Mutating a minibinder against an archaeal metallo-beta-lactamase domain protein

The starting design is a 92-residue minibinder that pairs its third and fourth strands with strands of its target, a metallo-beta-lactamase domain-containing protein from Archaea.

Target sequence: MIKIVFLGTSSMVPTKDRNHSALLLKYKKENILIDCGEGTQRQMRIIGEKPTKITRVLITHWHGDHVLGLPGLLQTLAASNYQNELTIYGPEGTKKRIEYMFKAFSFAGDISLEIVEIINDGKFFENDDFILEAYNLKHKIPCIGFRFVEKDKRRINKNLLKKYKILSLNCPRRSLYCNKSEC

Starting design: MVEVDVDFDEDDVKEMLDELAELFKKFVGNSVNIKVLENDDGGDFIEIEFDGPVDASVAASDDDGFYYVAYVNIENDDGKEIQITIKLRKKR

Co-folded model of the target and the binder:
């Protein structure tokens, strides 16, 4: 059983950029955080998800609304009983950006980090249960599409992320459940 | 293929997701469960559970007005692959 939790906010705030860009993927003992926008760890605590249970962090791109919660998360883990090495995956330049973040702040406590920059498309993690893949997307800004593949005896079609839908979007097509009101 | 276009509006999202959950039970069985998790701050969380083999891809983009696009491939008992596309829009 896999759970995908979209972390968000319902209320309008005085600011214009209240996007909580974070997604939690839960599978067995894995708690994979995709992006870490401002307020992400607070939203996790609200739904009873402990930040110390995060096993991996995946960064799609370095716009502020996807990463501004990361310093606070790392501070929380460093001050907590987080025993494992946290692996952070991201696009080229992620290691330098995290280095600057540590230079900008005084962190209390220690956290063991592994920073992995994803240069090439394809598999970047595999264990007995699942595979993680990454694909660089050709949009106006560089970003990574992440793929989670549960290992099963049945075949899995990898063509889903082949950029067909993302690269060819002129106007979103409506689903069977949404009437076409505009492109 | 099944495509779901989600625009976060509290009242409409819950009803739409409940109807989608019923339709998914009809075509796929109990392999997909969708929950709206409410909290005291009035913010809602969408939790989607998949039972069975999953191939899921997530991309973030500011282009075209999408926040996240998730492609989820599942296989029913007949061996038929069903693609679910979830598009989360930015405001407007």
């Amino acid at each position: 059983m896999i759970k995908i939790v979209f972390l968000g906010t319902s209320s309008m705030v005085p600011t214009k950029d209240r996007n909580h860009s974070a997604l939690l993927l839960k599978y067995k003992k894995e708690n994979i955080l995709i992006d870490c926008g401002e307020g992400t760890q607070r939203q996790m605590r609200i739904i009873g998800e402990k930040p110390t249970k995060i096993t991996r962090v995946l960064i799609t791109h370095w716009h502020g609304d996807h990463v501004l919660g990361l310093p606070g998360l790392l501070q929380t883990l460093a001050a907590s009983n987080y025993q494992n090495e946290l692996t952070i995956y991201g696009p080229e330049g992620t290691k330098k950006r995290i280095e600057y973040m540590f230079k900008a702040f005084s962190f209390a406590g220690d956290i063991s980090l592994e920073i992995v920059e994803i240069i090439n498309d394809g598999k970047f993690f595999e264990n007995d249960d699942f595979i993680l893949e990454a694909y660089n997307l050709k949009h106006k800004i560089p970003c990574i599409g992440f793929r989670f593949v549960e290992k099963d005896k049945r075949r899995i079609n990898k063509n889903l992320l082949k950029k067909y839908k993302i690269l060819s979007l002129n106007c979103p097509r409506r689903s069977l459940y949404c009437n076409k009101s505009e492109c | 293929m099944v495509e779901v276009d989600v625009d976060f509006d509290e009242d409409d999202v819950k009803e739409m997701l409940d109807e989608l959950a019923e339709l998914f039970k009809k075509f796929v069985g109990n392999s997909v469960n969708i929950k709206v998790l409410e909290n005291d701050d009035g913010g809602d969380f969408i939790e989607i559970e998949f039972d069975g083999p999953v191939d899921a891809s997530v991309a973030a983009s500011d282009d075209d007005g999408f926040y996240y696009v998730a492609y989820v491939n599942i296989e029913n008992d007949d061996g038929k692959e069903i693609q679910i596309t979830i598009k989360l829009r930015k405001k407007r």

Binder I46, I48 and F50 form backbone hydrogen bonds with target F6, I4 and I2, while binder V54, A56 and V58 pair with target E150, F148 and F146. Every structure and change in binding here is computed, not measured. Mutations always belong to the binder, and each candidate is built from and compared with the reference, the best design so far.

1. E47P replaces a glutamate resting on target K3 and V5, and E81D changes one with no lasting contact. Do they leave predicted affinity intact? No, it drops, and no reliable pose emerges. Proline lacks a backbone NH and may distort the pairing strand, though E81D could contribute.

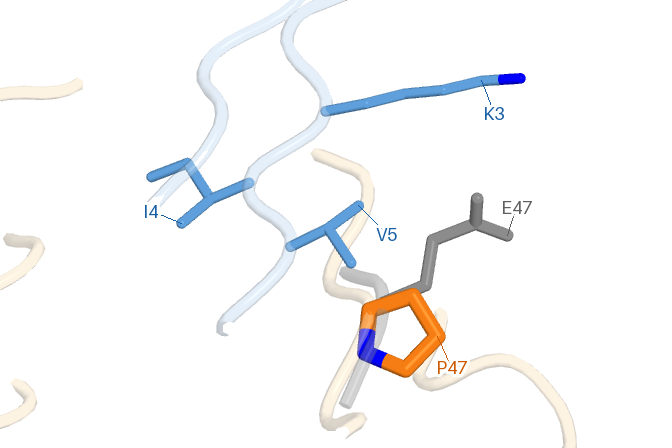
E47P beside target K3, I4 and V5, with the old side chain gray, the new one orange and target residues blue. Throughout, dashed lines are the polar contacts of just the one model drawn; some don't hold up in repeat predictions, and the text doesn't count them.

2. F50G removes a ring lying against target I2 and I4, while E3L and V4I alter residues with little target contact. Do they reduce predicted affinity? Yes, they do. The binder cannot be placed confidently, perhaps because glycine both sacrifices packing and loosens the strand.

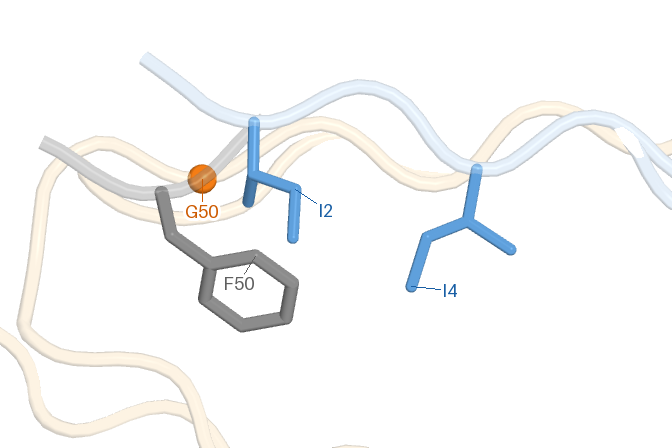
F50G with target I2 and I4.

3. D9P and G43D change positions without steady target contact. Does this candidate improve on the reference? Yes, predicted binding improves, and both mutations carry forward. D43 grazes target S11, and a shifted pose brings binder Y68 against target L23, but these small changes offer no clear explanation.

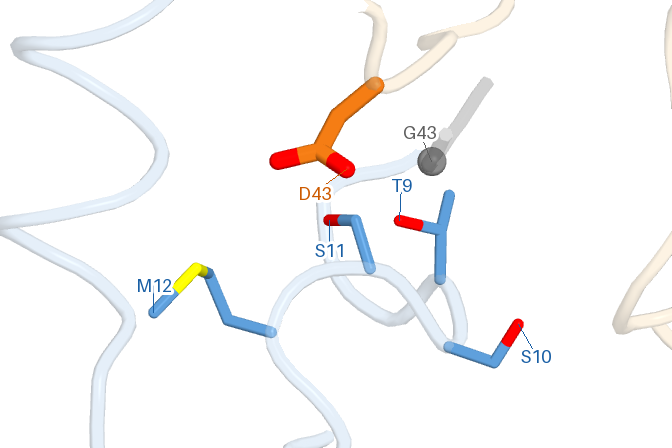
G43D near target T9, S10, S11 and M12.

4. Suppose A60G removes the methyl group touching target T60, and Q83E alters a residue brushing target K165. Would this be a poorer binder? Yes, it is predicted to be far poorer, with no dependable pose. A glycine in a pairing strand may again be responsible, although its effect is not isolated.

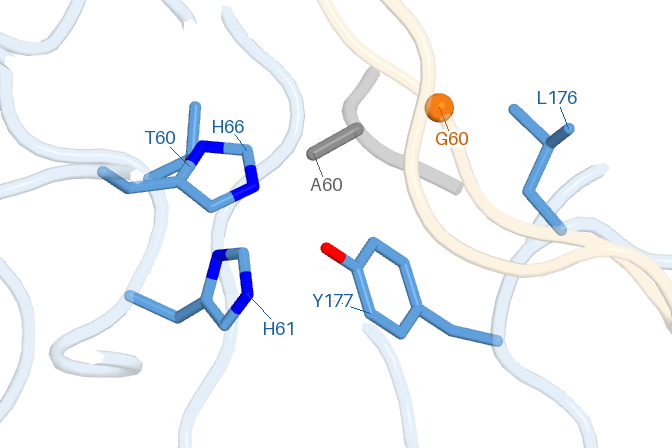
A60G laid onto the earlier design's pose, near target T60, H61 and H66.

5. E47I changes the residue on target K3 and V5, P53R the one on target D152, and G65D a loop residue without steady contact. Does this candidate bind less well than the reference? No, it is predicted to bind better, and all three stay. I47 keeps its neighbours, while R53 adds a salt bridge to target D152 and a hydrogen bond to the backbone of target E150. Arginine plausibly suits this acidic patch, and isoleucine favors strands.

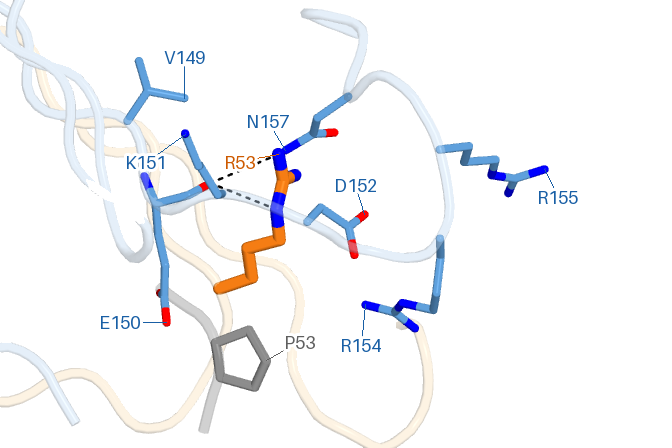
P53R among target E150, K151, D152 and R154.

6. Binder Y68 lies against target S21, L23 and H66 and hydrogen-bonds to target D35 and H66. Would you expect Y68G, with F27Y and E81R at noncontacting positions, to help engagement? No, the prediction is that they hinder it. G68 holds none of those contacts, suggesting that the ring and hydroxyl are useful.

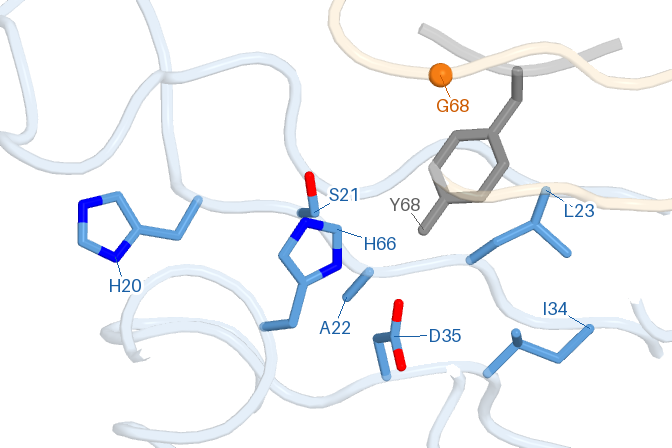
Y68G with target S21, L23, D35 and H66.

7. I48T changes a residue paired with target I4, Y67E one skimming target S10, R18 and H20, and M16E a helix residue off the interface. Is affinity left intact? No, predicted affinity falls sharply, and the pose becomes uncertain. Making three largely hydrophobic residues more polar might undermine the binder's own fold.

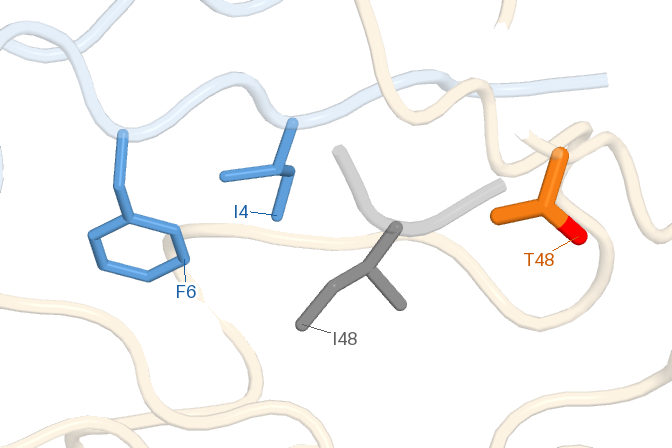
I48T laid onto the earlier design's pose, beside target I4 and F6.

8. V58Y enlarges a side chain touching target L23, and D62E lengthens one hydrogen-bonded to target H139. Do they reduce affinity? Yes, computed affinity is lower. Y58 reaches target I34 and T60 and hydrogen-bonds to target D35, but binder Y68 loses its bonds to target D35 and H66. The tyrosines may compete for space, and E62 also loses its hydrogen bond.

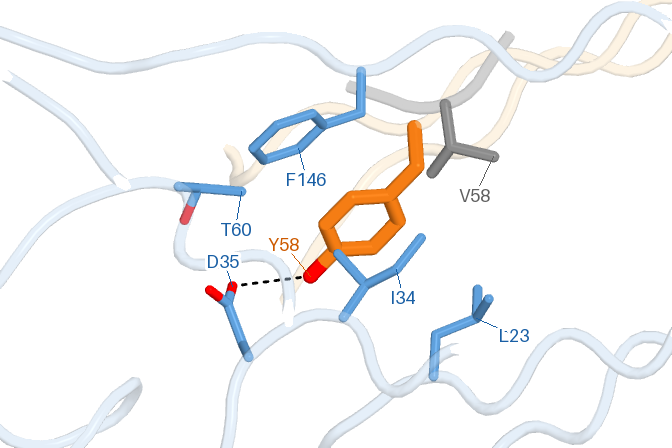
V58Y with target L23, I34, D35, T60 and F146.

9. F50I replaces the ring on target I2 and I4, and A56I enlarges a residue holding target F148 only through its backbone. Has binding improved over the reference? Yes, modelled binding improves, and both are kept. I50 still touches target I2, while I56 nestles against target I4 and F148, probably filling hydrophobic space that alanine leaves open.

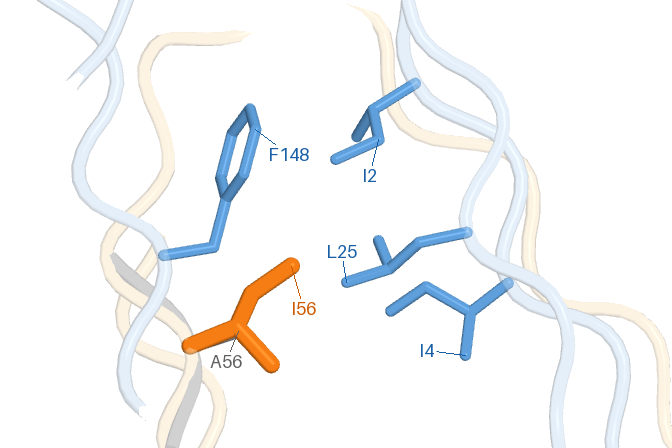
A56I among target I2, I4, L25 and F148.

10. Suppose D44N neutralizes a residue grazing target F6, T9 and S10, alongside L37I and I74V at noncontacting positions. Would the binder become poorer? No, it is predicted to be better, and becomes the reference. N44 only brushes target G8, T9 and S11, and binder I50 loses its packing against target I2, so the contacts do not explain the gain.

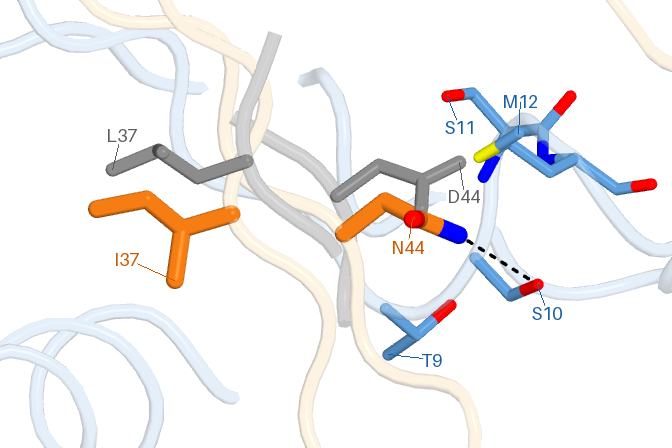
D44N and L37I, with target T9, S10, S11 and M12.

11. N73I and G79I put isoleucines where the reference makes no steady contact. Does this candidate bind less well? Yes, much less well in the prediction. I79 just reaches target L160 and L161, while binder Y68 loses hold of target S21 and H66. Replacing glycine may strain the backbone and displace the binder.

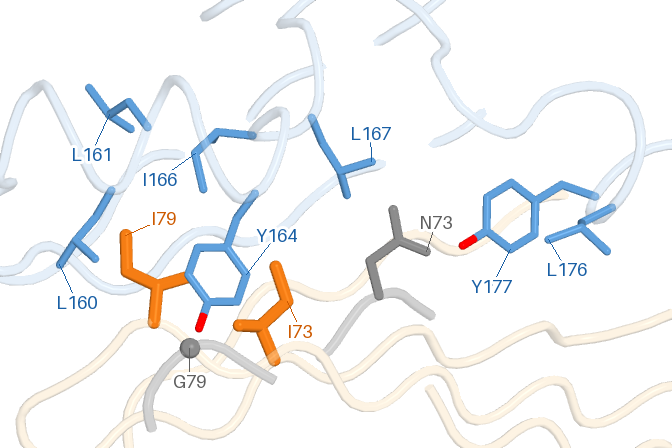
G79I and N73I, with target L160, L161, Y164 and I166.

12. I46W enlarges the residue on target F6, and D55M replaces the salt-bridge partner of target R147. Should they help engagement? No, they are expected to hinder it greatly. W46 keeps the same contacts, and M55 leans on target R147 and V149. Losing the charge pair is a likely cost, though tryptophan's bulk may matter too.

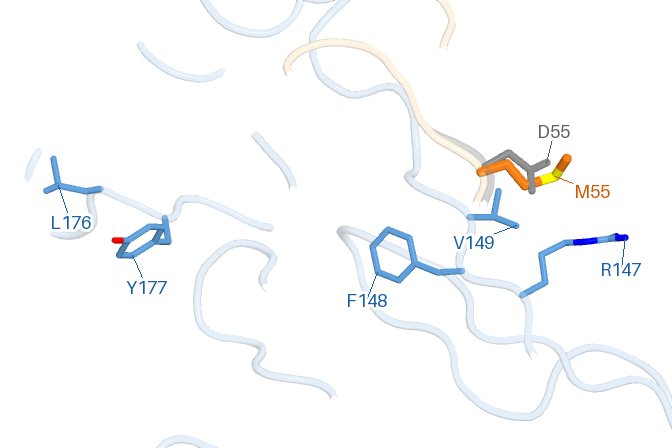
D55M beside target R147, F148 and V149.

13. L88V shortens a side chain on target F6, while F8M and K90F change residues without lasting contacts. Does affinity survive intact? No, predicted affinity drops steeply. V88 still touches target F6 and F90 meets target S10, while binder Y68 leaves target L23. These changes hardly account for so large a loss.

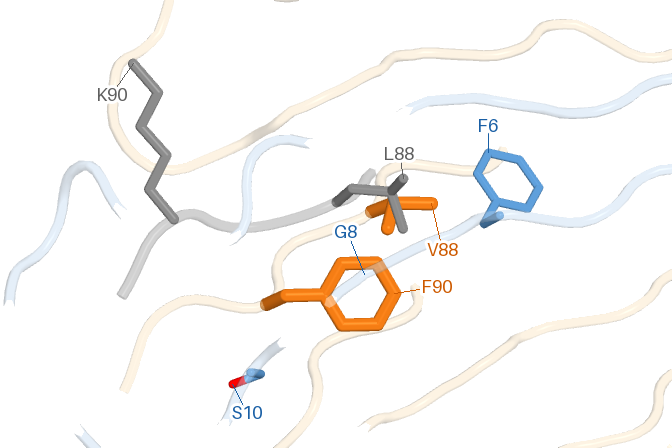
L88V and K90F near target F6, G8 and S10, with the old binder laid onto the new pose.

14. I86L and L88V reshape two side chains that both rest on target F6. Do they lower predicted affinity? Yes, they lower it. V88 keeps its contact but L86 does not. Poorer coverage of that ring may outweigh a new backbone bond between binder N44 and target G8.

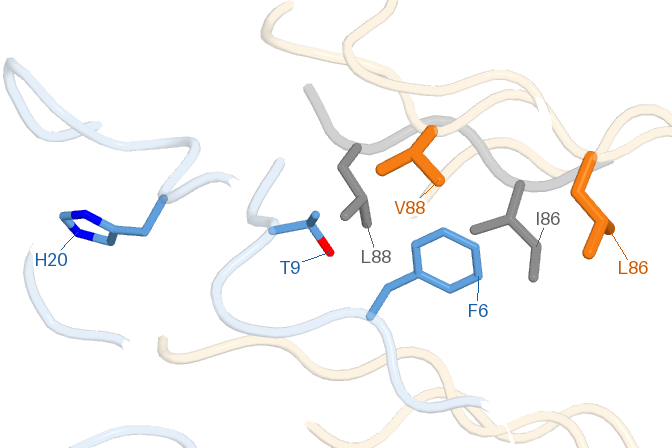
L88V and I86L with target F6, T9 and H20.

15. F45V trims a ring touching target L7, Q43, I46 and I47, and D77N changes a noncontacting loop residue. Is binding improved over the reference? Yes, predicted binding improves, and both carry forward. V45 retains only target I47, which binder I37 now also touches. N77 hydrogen-bonds to target R154, and binder V72 reaches target I4. The smaller side chain may let the binder settle, but either mutation could be responsible.

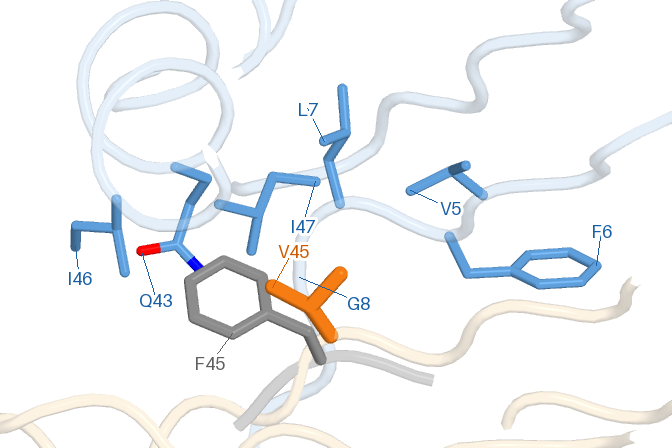
F45V with target L7, Q43, I46 and I47.

16. Suppose D55T replaces the aspartate paired with target R147, and V58I extends the valine on target L23. Would this make a poorer binder? Yes, by prediction it would. I58 adds target L25, but T55 merely rests against target R147, again suggesting that the salt bridge matters.

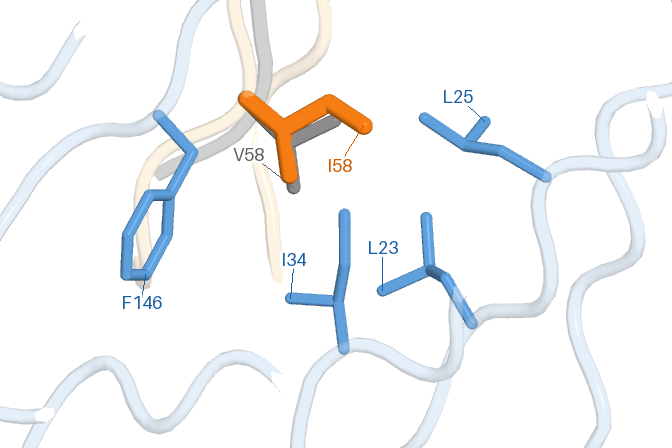
V58I among target L23, L25, I34 and F146.

17. E3G and T85I alter strand residues with no steady hold on the target. Does this candidate bind less well? No, it is predicted to bind about as well, and the reference stays. Neither new residue engages the target, which may explain the tolerance.

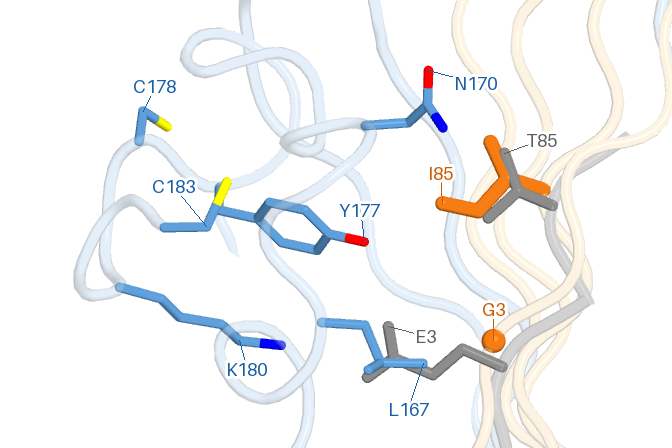
E3G and T85I, with target L167, N170, Y177 and K180.

18. V45F restores the ring where valine touches target I47, and D55T again replaces the partner of target R147. Would you expect them to help engagement? No, they are predicted to hinder it. F45 regains its old contacts, but T55 forms no salt bridge, binder D41 loses its bridge to target R42, and binder I37 leaves target I47. Either mutation may contribute.

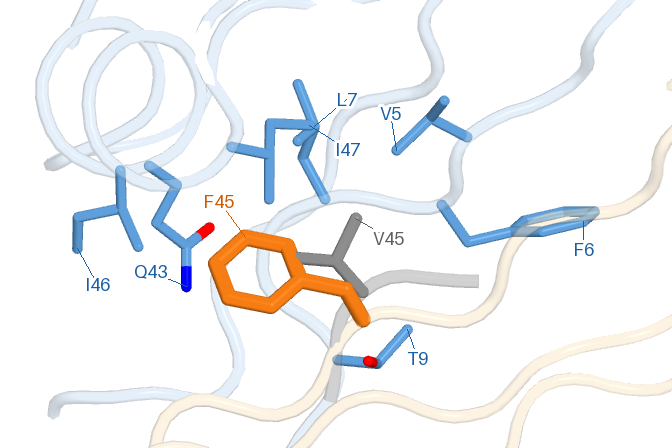
V45F with target L7, Q43, I46 and I47.

The best design is candidate 15, predicted to bind far better than the start, with a confidently modelled interface. It carries D9P, L37I, G43D, D44N, F45V, E47I, F50I, P53R, A56I, G65D, I74V and D77N.

Final design: MVEVDVDFPEDDVKEMLDELAELFKKFVGNSVNIKVIENDDGDNVIIIEIDGRVDISVAASDDDDFYYVAYVNVENNDGKEIQITIKLRKKR

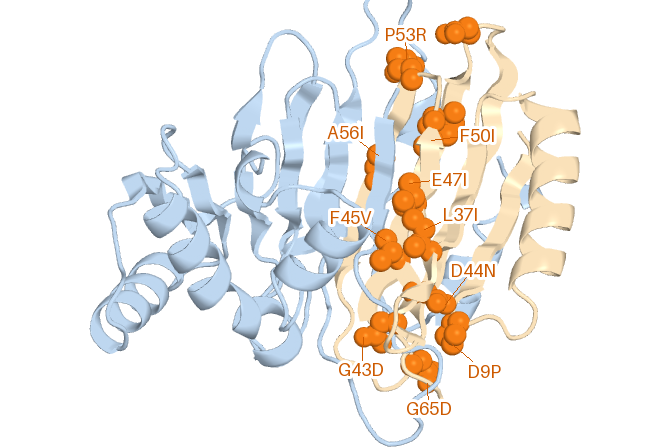
The final complex, with the target pale blue, the binder pale orange and side chains that differ from the start as orange spheres.

What, then, does this target want? Because the mutations come in groups, each preference is an inference. The predictions favor two paired strands with branched hydrophobic residues at binder positions 45 to 48, 50, 54, 56 and 58, and binder I86 and L88 covering target F6. Around them they favor matched polar partners: binder R53 with target D152, binder D55 with target R147, binder D62 with target H139, binder Y68 with target D35, and binder N77 with target R154. They disfavor candidates that put glycine or proline into the pairing strands, remove the charge at binder position 55, or strip away or crowd binder Y68, even when new contacts appear elsewhere.